A nanobody against adenosylcobinamide kinase

The target is adenosylcobinamide kinase from Bacillaceae, possibly a single domain of it: MHFILGGAFNGKHEWVKKEYDHLTWYSAYKKDSLPEKLPGDKVIAIEGIERWIREYILENEQIDAVCERFQKRIDTWMEWEQETNGTVVVIGTEVGKGIVPMNEQDRSFRDACGYIYQYLTEKAAIVDQIWYGIPQRLKEELT

The starting binder is a nanobody of 113 residues: EVQLVESGGGVVQPGGSLRLSCVASRIDYRLPLTAWYRQTPGNQRDWLATIISSGKAYYADSVKGRFTVSRDNAKNTVYLQMNSLRPEDTALYYCRDIISGYWGQGTLVTVSS

All the structures and outcomes here are computed predictions, and none comes from an experiment. Residues are numbered sequentially along each chain, without an antibody numbering scheme.

The site has three parts. The target's helical face runs from Arg110 to Glu122 and meets all three CDR loops of the binder. A strand region, including Gln129 and Arg137 to Lys139, meets framework residues, CDR2 and CDR3. A target loop from Glu94 to Val100 lies mainly against CDR3. Each step modifies the parent sequence, meaning the best design so far, and is judged against it.

Step 1. Gly101→Ala, in the binder's CDR3, is strongly disfavored by the calculation. The glycine only grazes the target's Glu94, and with alanine the model finds no reliable binding arrangement. Since the addition is just a methyl group, we can infer that space is tight, or that the loop needs a backbone shape that glycine adopts more easily. We keep the glycine.

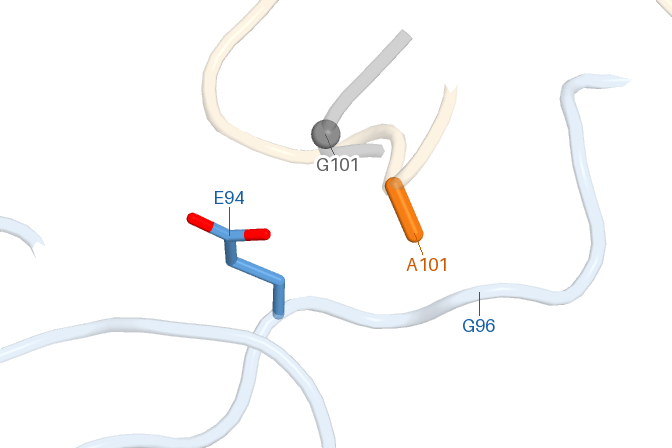
Gly101→Ala near the target's Glu94 and Gly96, with the old side chain gray, the new one orange and target residues blue. The close-ups each come from a single predicted structure, whose polar contacts are dashed; a bond that most other predictions lack is treated as absent in the text.

Step 2. With Gly101→Glu, predicted affinity is lower. Glycine's light touch on the target's Glu94 again gives way to an uncertain placement. Two neighboring acids could repel, but neutral alanine fares even worse, so the loss of glycine is the likelier common cause. The parent sequence stands.

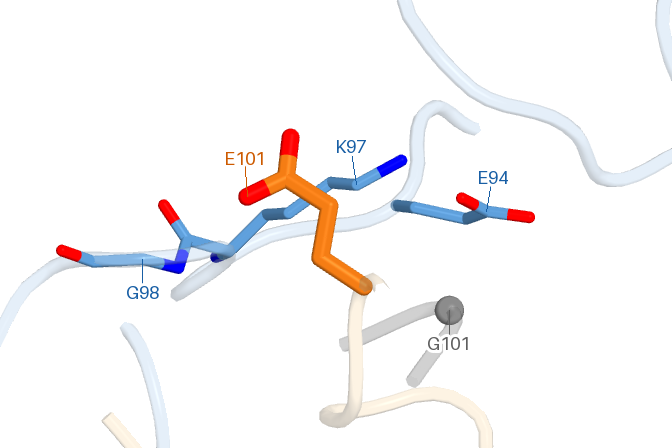
Gly101→Glu, laid onto the earlier design's pose, with the target's Glu94, Lys97 and Gly98.

Step 3. Tyr58→Lys, in CDR2, is predicted to be very damaging. The tyrosine rests against the target's Lys139, and an aromatic ring is a good partner for a lysine's hydrocarbon stem. The variant cannot be placed with confidence. Losing the ring or bringing like charges together could each be responsible, and we retain tyrosine.

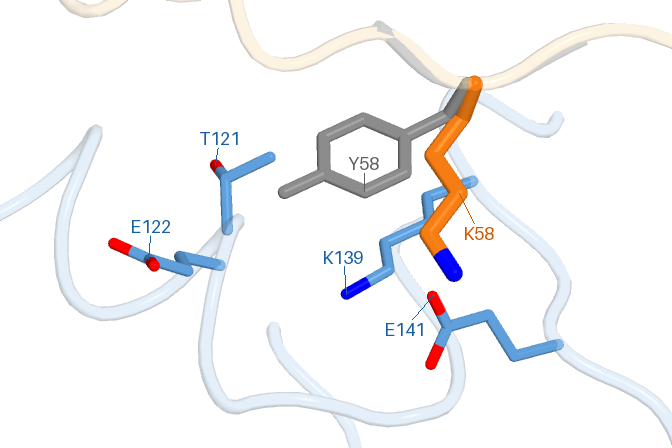
Tyr58→Lys, superimposed on the earlier design's pose, with the target's Thr121, Glu122, Lys139 and Glu141.

Step 4. For Tyr58→Glu, the predicted effect is strongly negative. Glutamate could in principle pair with the target's Lys139, where the ring lies, yet no dependable complex emerges. With both charges disfavored, the position seems to need a broad, uncharged surface. Tyrosine stays.

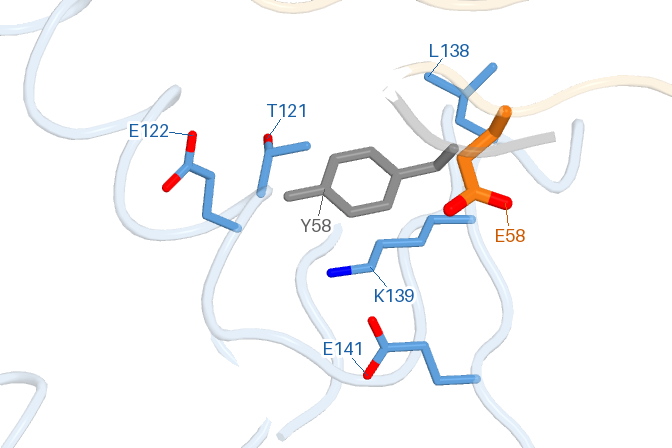
Tyr58→Glu among the target's Thr121, Glu122, Leu138, Lys139 and Glu141.

Step 5. Ser54→Asn, also in CDR2, leaves predicted affinity about unchanged. Serine brushes the target's Gln118, and the longer asparagine brushes Glu122 as well. Neither polar side chain takes a firm hold, which may be why the exchange matters so little. We continue with serine.

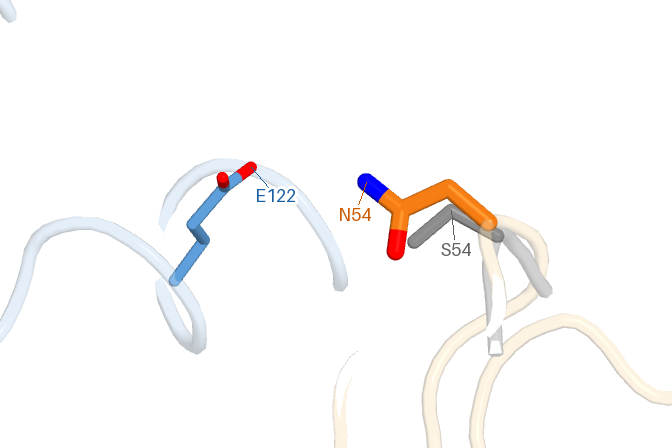
Ser54→Asn beside the target's Glu122.

Step 6. The calculation heavily disfavors Gly101→Lys. A positive charge might suit the target's Glu94, which the glycine skims, but the model settles on no convincing arrangement. Small, acidic and basic replacements have all lost ground here, suggesting that the absence of a side chain is what counts. Glycine remains.

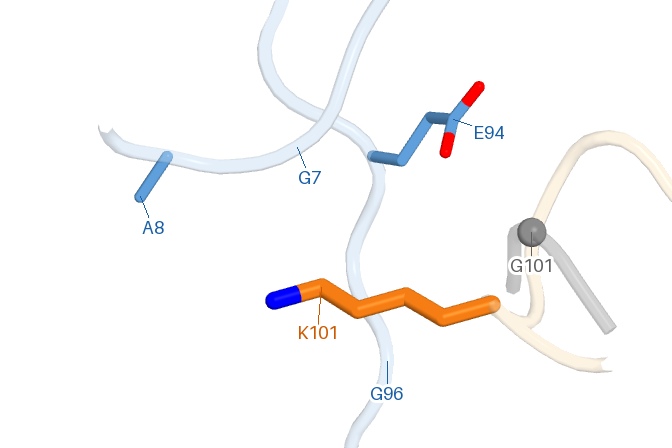
Gly101→Lys with the target's Gly7, Ala8, Glu94 and Gly96.

Step 7. Ile99→Thr, in CDR3, is predicted to be advantageous. Both residues form a backbone-to-backbone hydrogen bond with the target's Val95 and lie against Gly114 and Tyr117. Threonine, branched like isoleucine but smaller and more polar, also meets Cys113. Elsewhere, the binder's Tyr37 gains a hydrogen bond to Gln129 and its Tyr102 gains contact with Gly96, while hydrogen bonds from Ser53's backbone to Gln118 and from Tyr102 to the target's Gly98 are lost. The benefit may therefore reflect a broader resettling of the interface. This variant becomes the parent sequence.

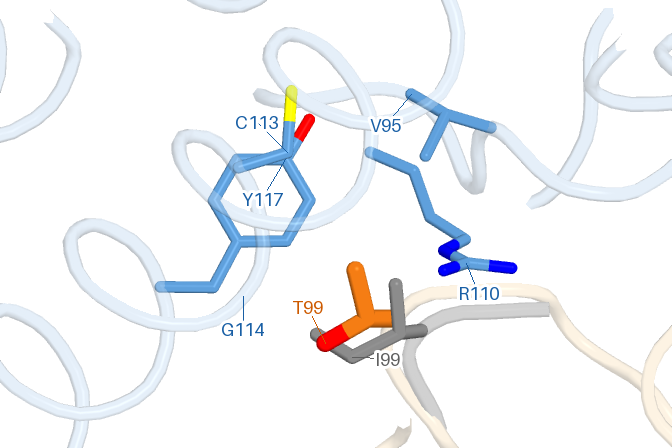
Ile99→Thr with the target's Val95, Arg110, Cys113, Gly114 and Tyr117.

Step 8. Predicted affinity is far lower with Arg96→Ser, in CDR3. Arginine forms a salt bridge with the target's Glu94 and a hydrogen bond with Gln129, whereas the short serine holds no lasting contact. The binder's Tyr29, Leu33 and Arg45 also lose their contacts with Arg110, Tyr117 and Gln136, respectively, although Ser53 recovers its backbone bond. The long, charged side chain plausibly steadies the whole interface, and we keep it.

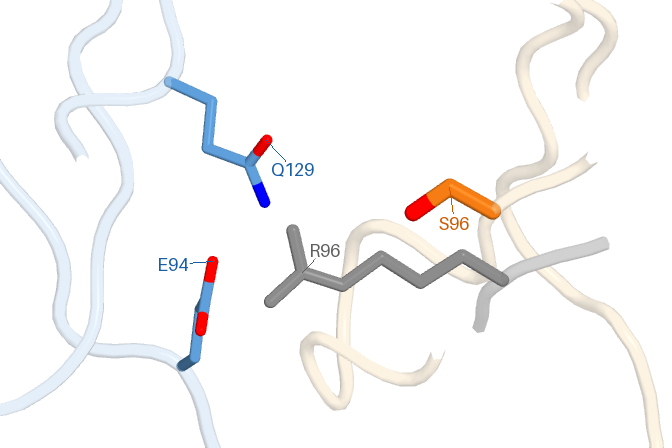
Arg96→Ser opposite the target's Glu94 and Gln129.

Step 9. Pro32→Tyr, in CDR1, is favored by the calculation. Proline meets only the target's Gly114, while tyrosine spreads across Asp111, Gly114, Tyr115 and Gln118. A glycine leaves a shallow hollow on a helix, and the ring probably gains by covering it and its rim. That appears to outweigh the loss of hydrogen bonds from the binder's Tyr37 to Gln129 and Arg45 to Gln136. Tyr32 is carried forward.

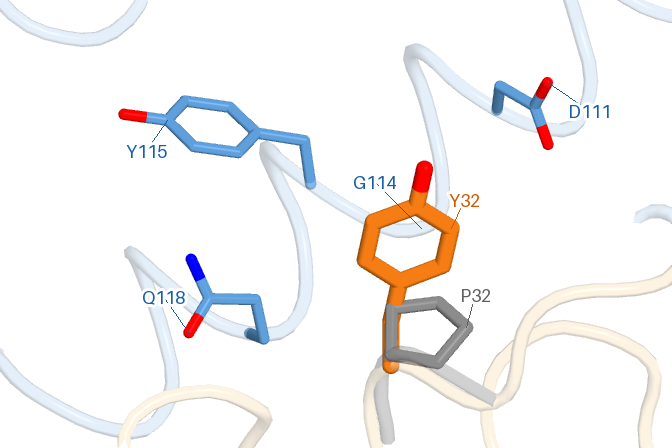
Pro32→Tyr against the target's Asp111, Gly114, Tyr115 and Gln118.

Step 10. The predicted effect of Ser53→Tyr, in CDR2, is positive. Serine hydrogen-bonds to the target's Gln118 through its side chain. Tyrosine bonds to it through the backbone and also presses against it, while the binder's Trp47 loses touch with Arg137. Adding buried surface while keeping a polar link is a reasonable explanation. Tyr53 joins the parent sequence.

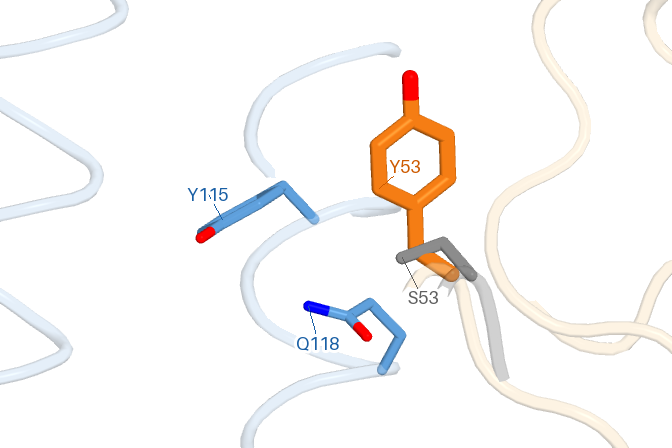
Ser53→Tyr next to the target's Tyr115 and Gln118.

Step 11. Ile52→Val in CDR2, together with Ile98→Gly and Thr99→Ile in CDR3, gives higher predicted affinity. Valine keeps isoleucine's contacts with the target's Gln118, Thr121 and Glu122. Binder position 98 trades packing against Leu138 for a backbone hydrogen bond to Gln129. The restored Ile99 keeps the backbone bond to Val95 and now leans on that residue too, leaving Cys113.

The changes spread further. The binder's Leu33 shifts from Tyr117 and Gln118 to Leu138, perhaps using the room that glycine frees. Its Arg30 and Tyr32 gain hydrogen bonds to Tyr115 and Asp111, respectively, while Tyr53 stops packing against Gln118. We cannot credit any one replacement, and all three go forward.

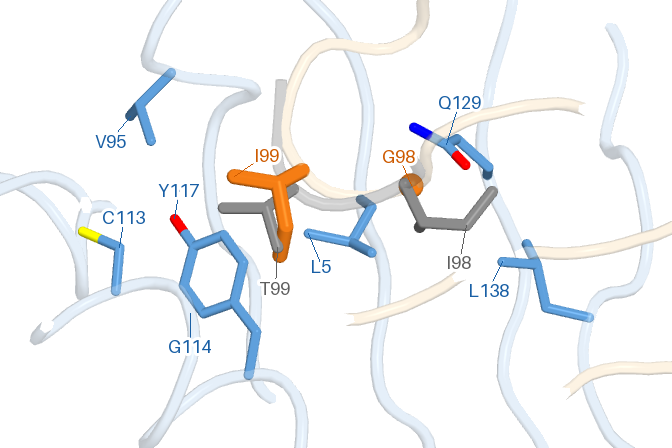
Thr99→Ile and Ile98→Gly with the target's Leu5, Val95, Cys113, Gly114, Tyr117, Gln129 and Leu138.

Step 12. Tyr58→Phe is predicted to be tolerated, with no clear gain. Phenylalanine preserves the contact with the target's Lys139 and adds Glu122, which the binder's Val52 gives up, while Tyr53 picks up Tyr115. Set beside the charged replacements, this suggests that the ring matters and the hydroxyl is dispensable. The parent sequence keeps tyrosine.

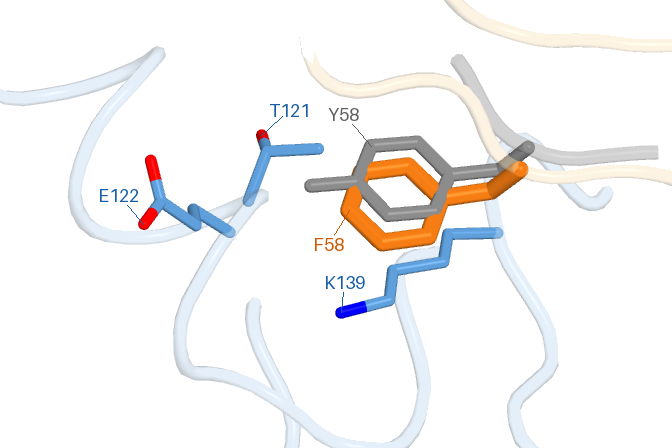
Tyr58→Phe with the target's Thr121, Glu122 and Lys139.

Step 13. The calculation is essentially indifferent to Ile99→Leu. Leucine retains the backbone bond and the packing with the target's Val95, Gly114 and Tyr117, and extends to Arg110 and Cys113. The binder's Ser100 gains a backbone bond to Val95, but Arg96 loses its salt bridge with Glu94. These changes may cancel, and they hint that arginine's value goes beyond that bridge. Isoleucine stays.

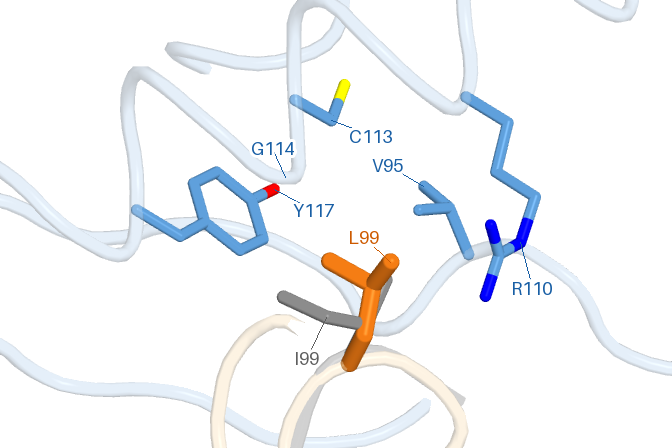
Ile99→Leu among the target's Val95, Arg110, Cys113, Gly114 and Tyr117.

Step 14. Tyr102→His, in CDR3, has little predicted effect. In the current parent sequence, tyrosine lies along the target's Lys97 and hydrogen-bonds to the backbone of Gly98. The smaller histidine only skirts Gly96 and Lys97. The contacts do not explain why this costs so little, and tyrosine is retained.

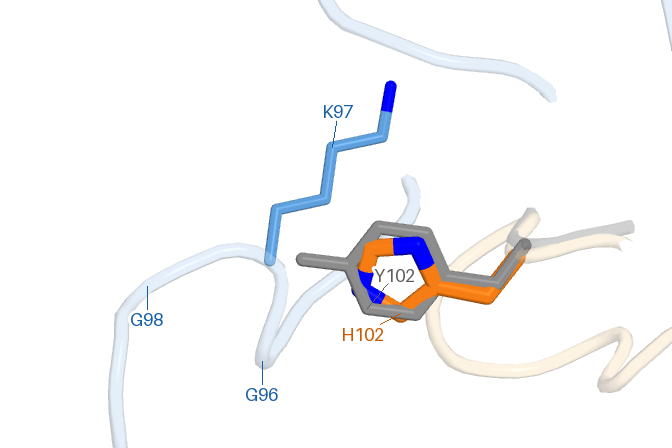
Tyr102→His by the target's Gly96, Lys97 and Gly98.

Step 15. With Arg26→Trp, in CDR1, predicted affinity is much the same. Both side chains rest on the target's Val100. Arginine's stem and tryptophan's ring can each cover a small hydrophobic residue, so the charge seems unimportant here. The replacement is not adopted.

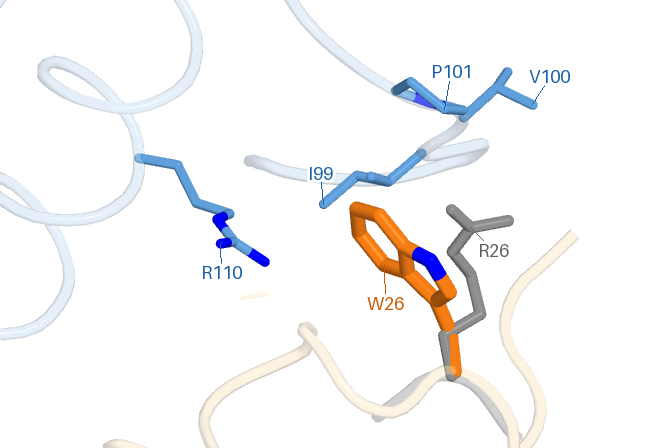
The binder's Arg26→Trp with the target's Ile99, Val100, Pro101 and Arg110.

The best design overall comes from step 11. It differs from the start by Pro32→Tyr, Ile52→Val, Ser53→Tyr and Ile98→Gly. The calculation strongly favors it over the starting nanobody and models its interface with confidence.

Its sequence is: EVQLVESGGGVVQPGGSLRLSCVASRIDYRLYLTAWYRQTPGNQRDWLATIVYSGKAYYADSVKGRFTVSRDNAKNTVYLQMNSLRPEDTALYYCRDGISGYWGQGTLVTVSS

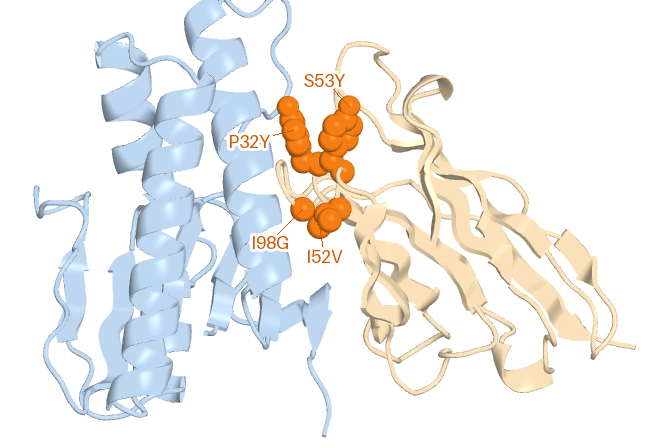
The whole final complex, with the target pale blue, the binder pale orange and the side chains that differ from the start as orange spheres.

So what does this target want? On its helical face, the predictions favor tyrosine at binder position 32, covering Gly114 and its neighbors, and tyrosine at 53, with a backbone bond to Gln118. At the strands and loop, they favor a ring at 58 against Lys139, a long, basic arginine at 96 near Glu94 and Gln129, and glycine at 101. Position 99 accepts several branched side chains, each keeping the backbone bond to Val95. Val52 and Gly98 are supported only as a package with Ile99.

The binder's Trp47 and Thr50 against the Leu138 region, and its Lys56 paired with Glu122, also carry the modelled interface, though they are never varied. Positions 26, 54 and 102 each tolerate the one alternative tried. The predictions argue against adding a side chain at 101, replacing the ring at 58 with either charge, or shortening Arg96 to serine.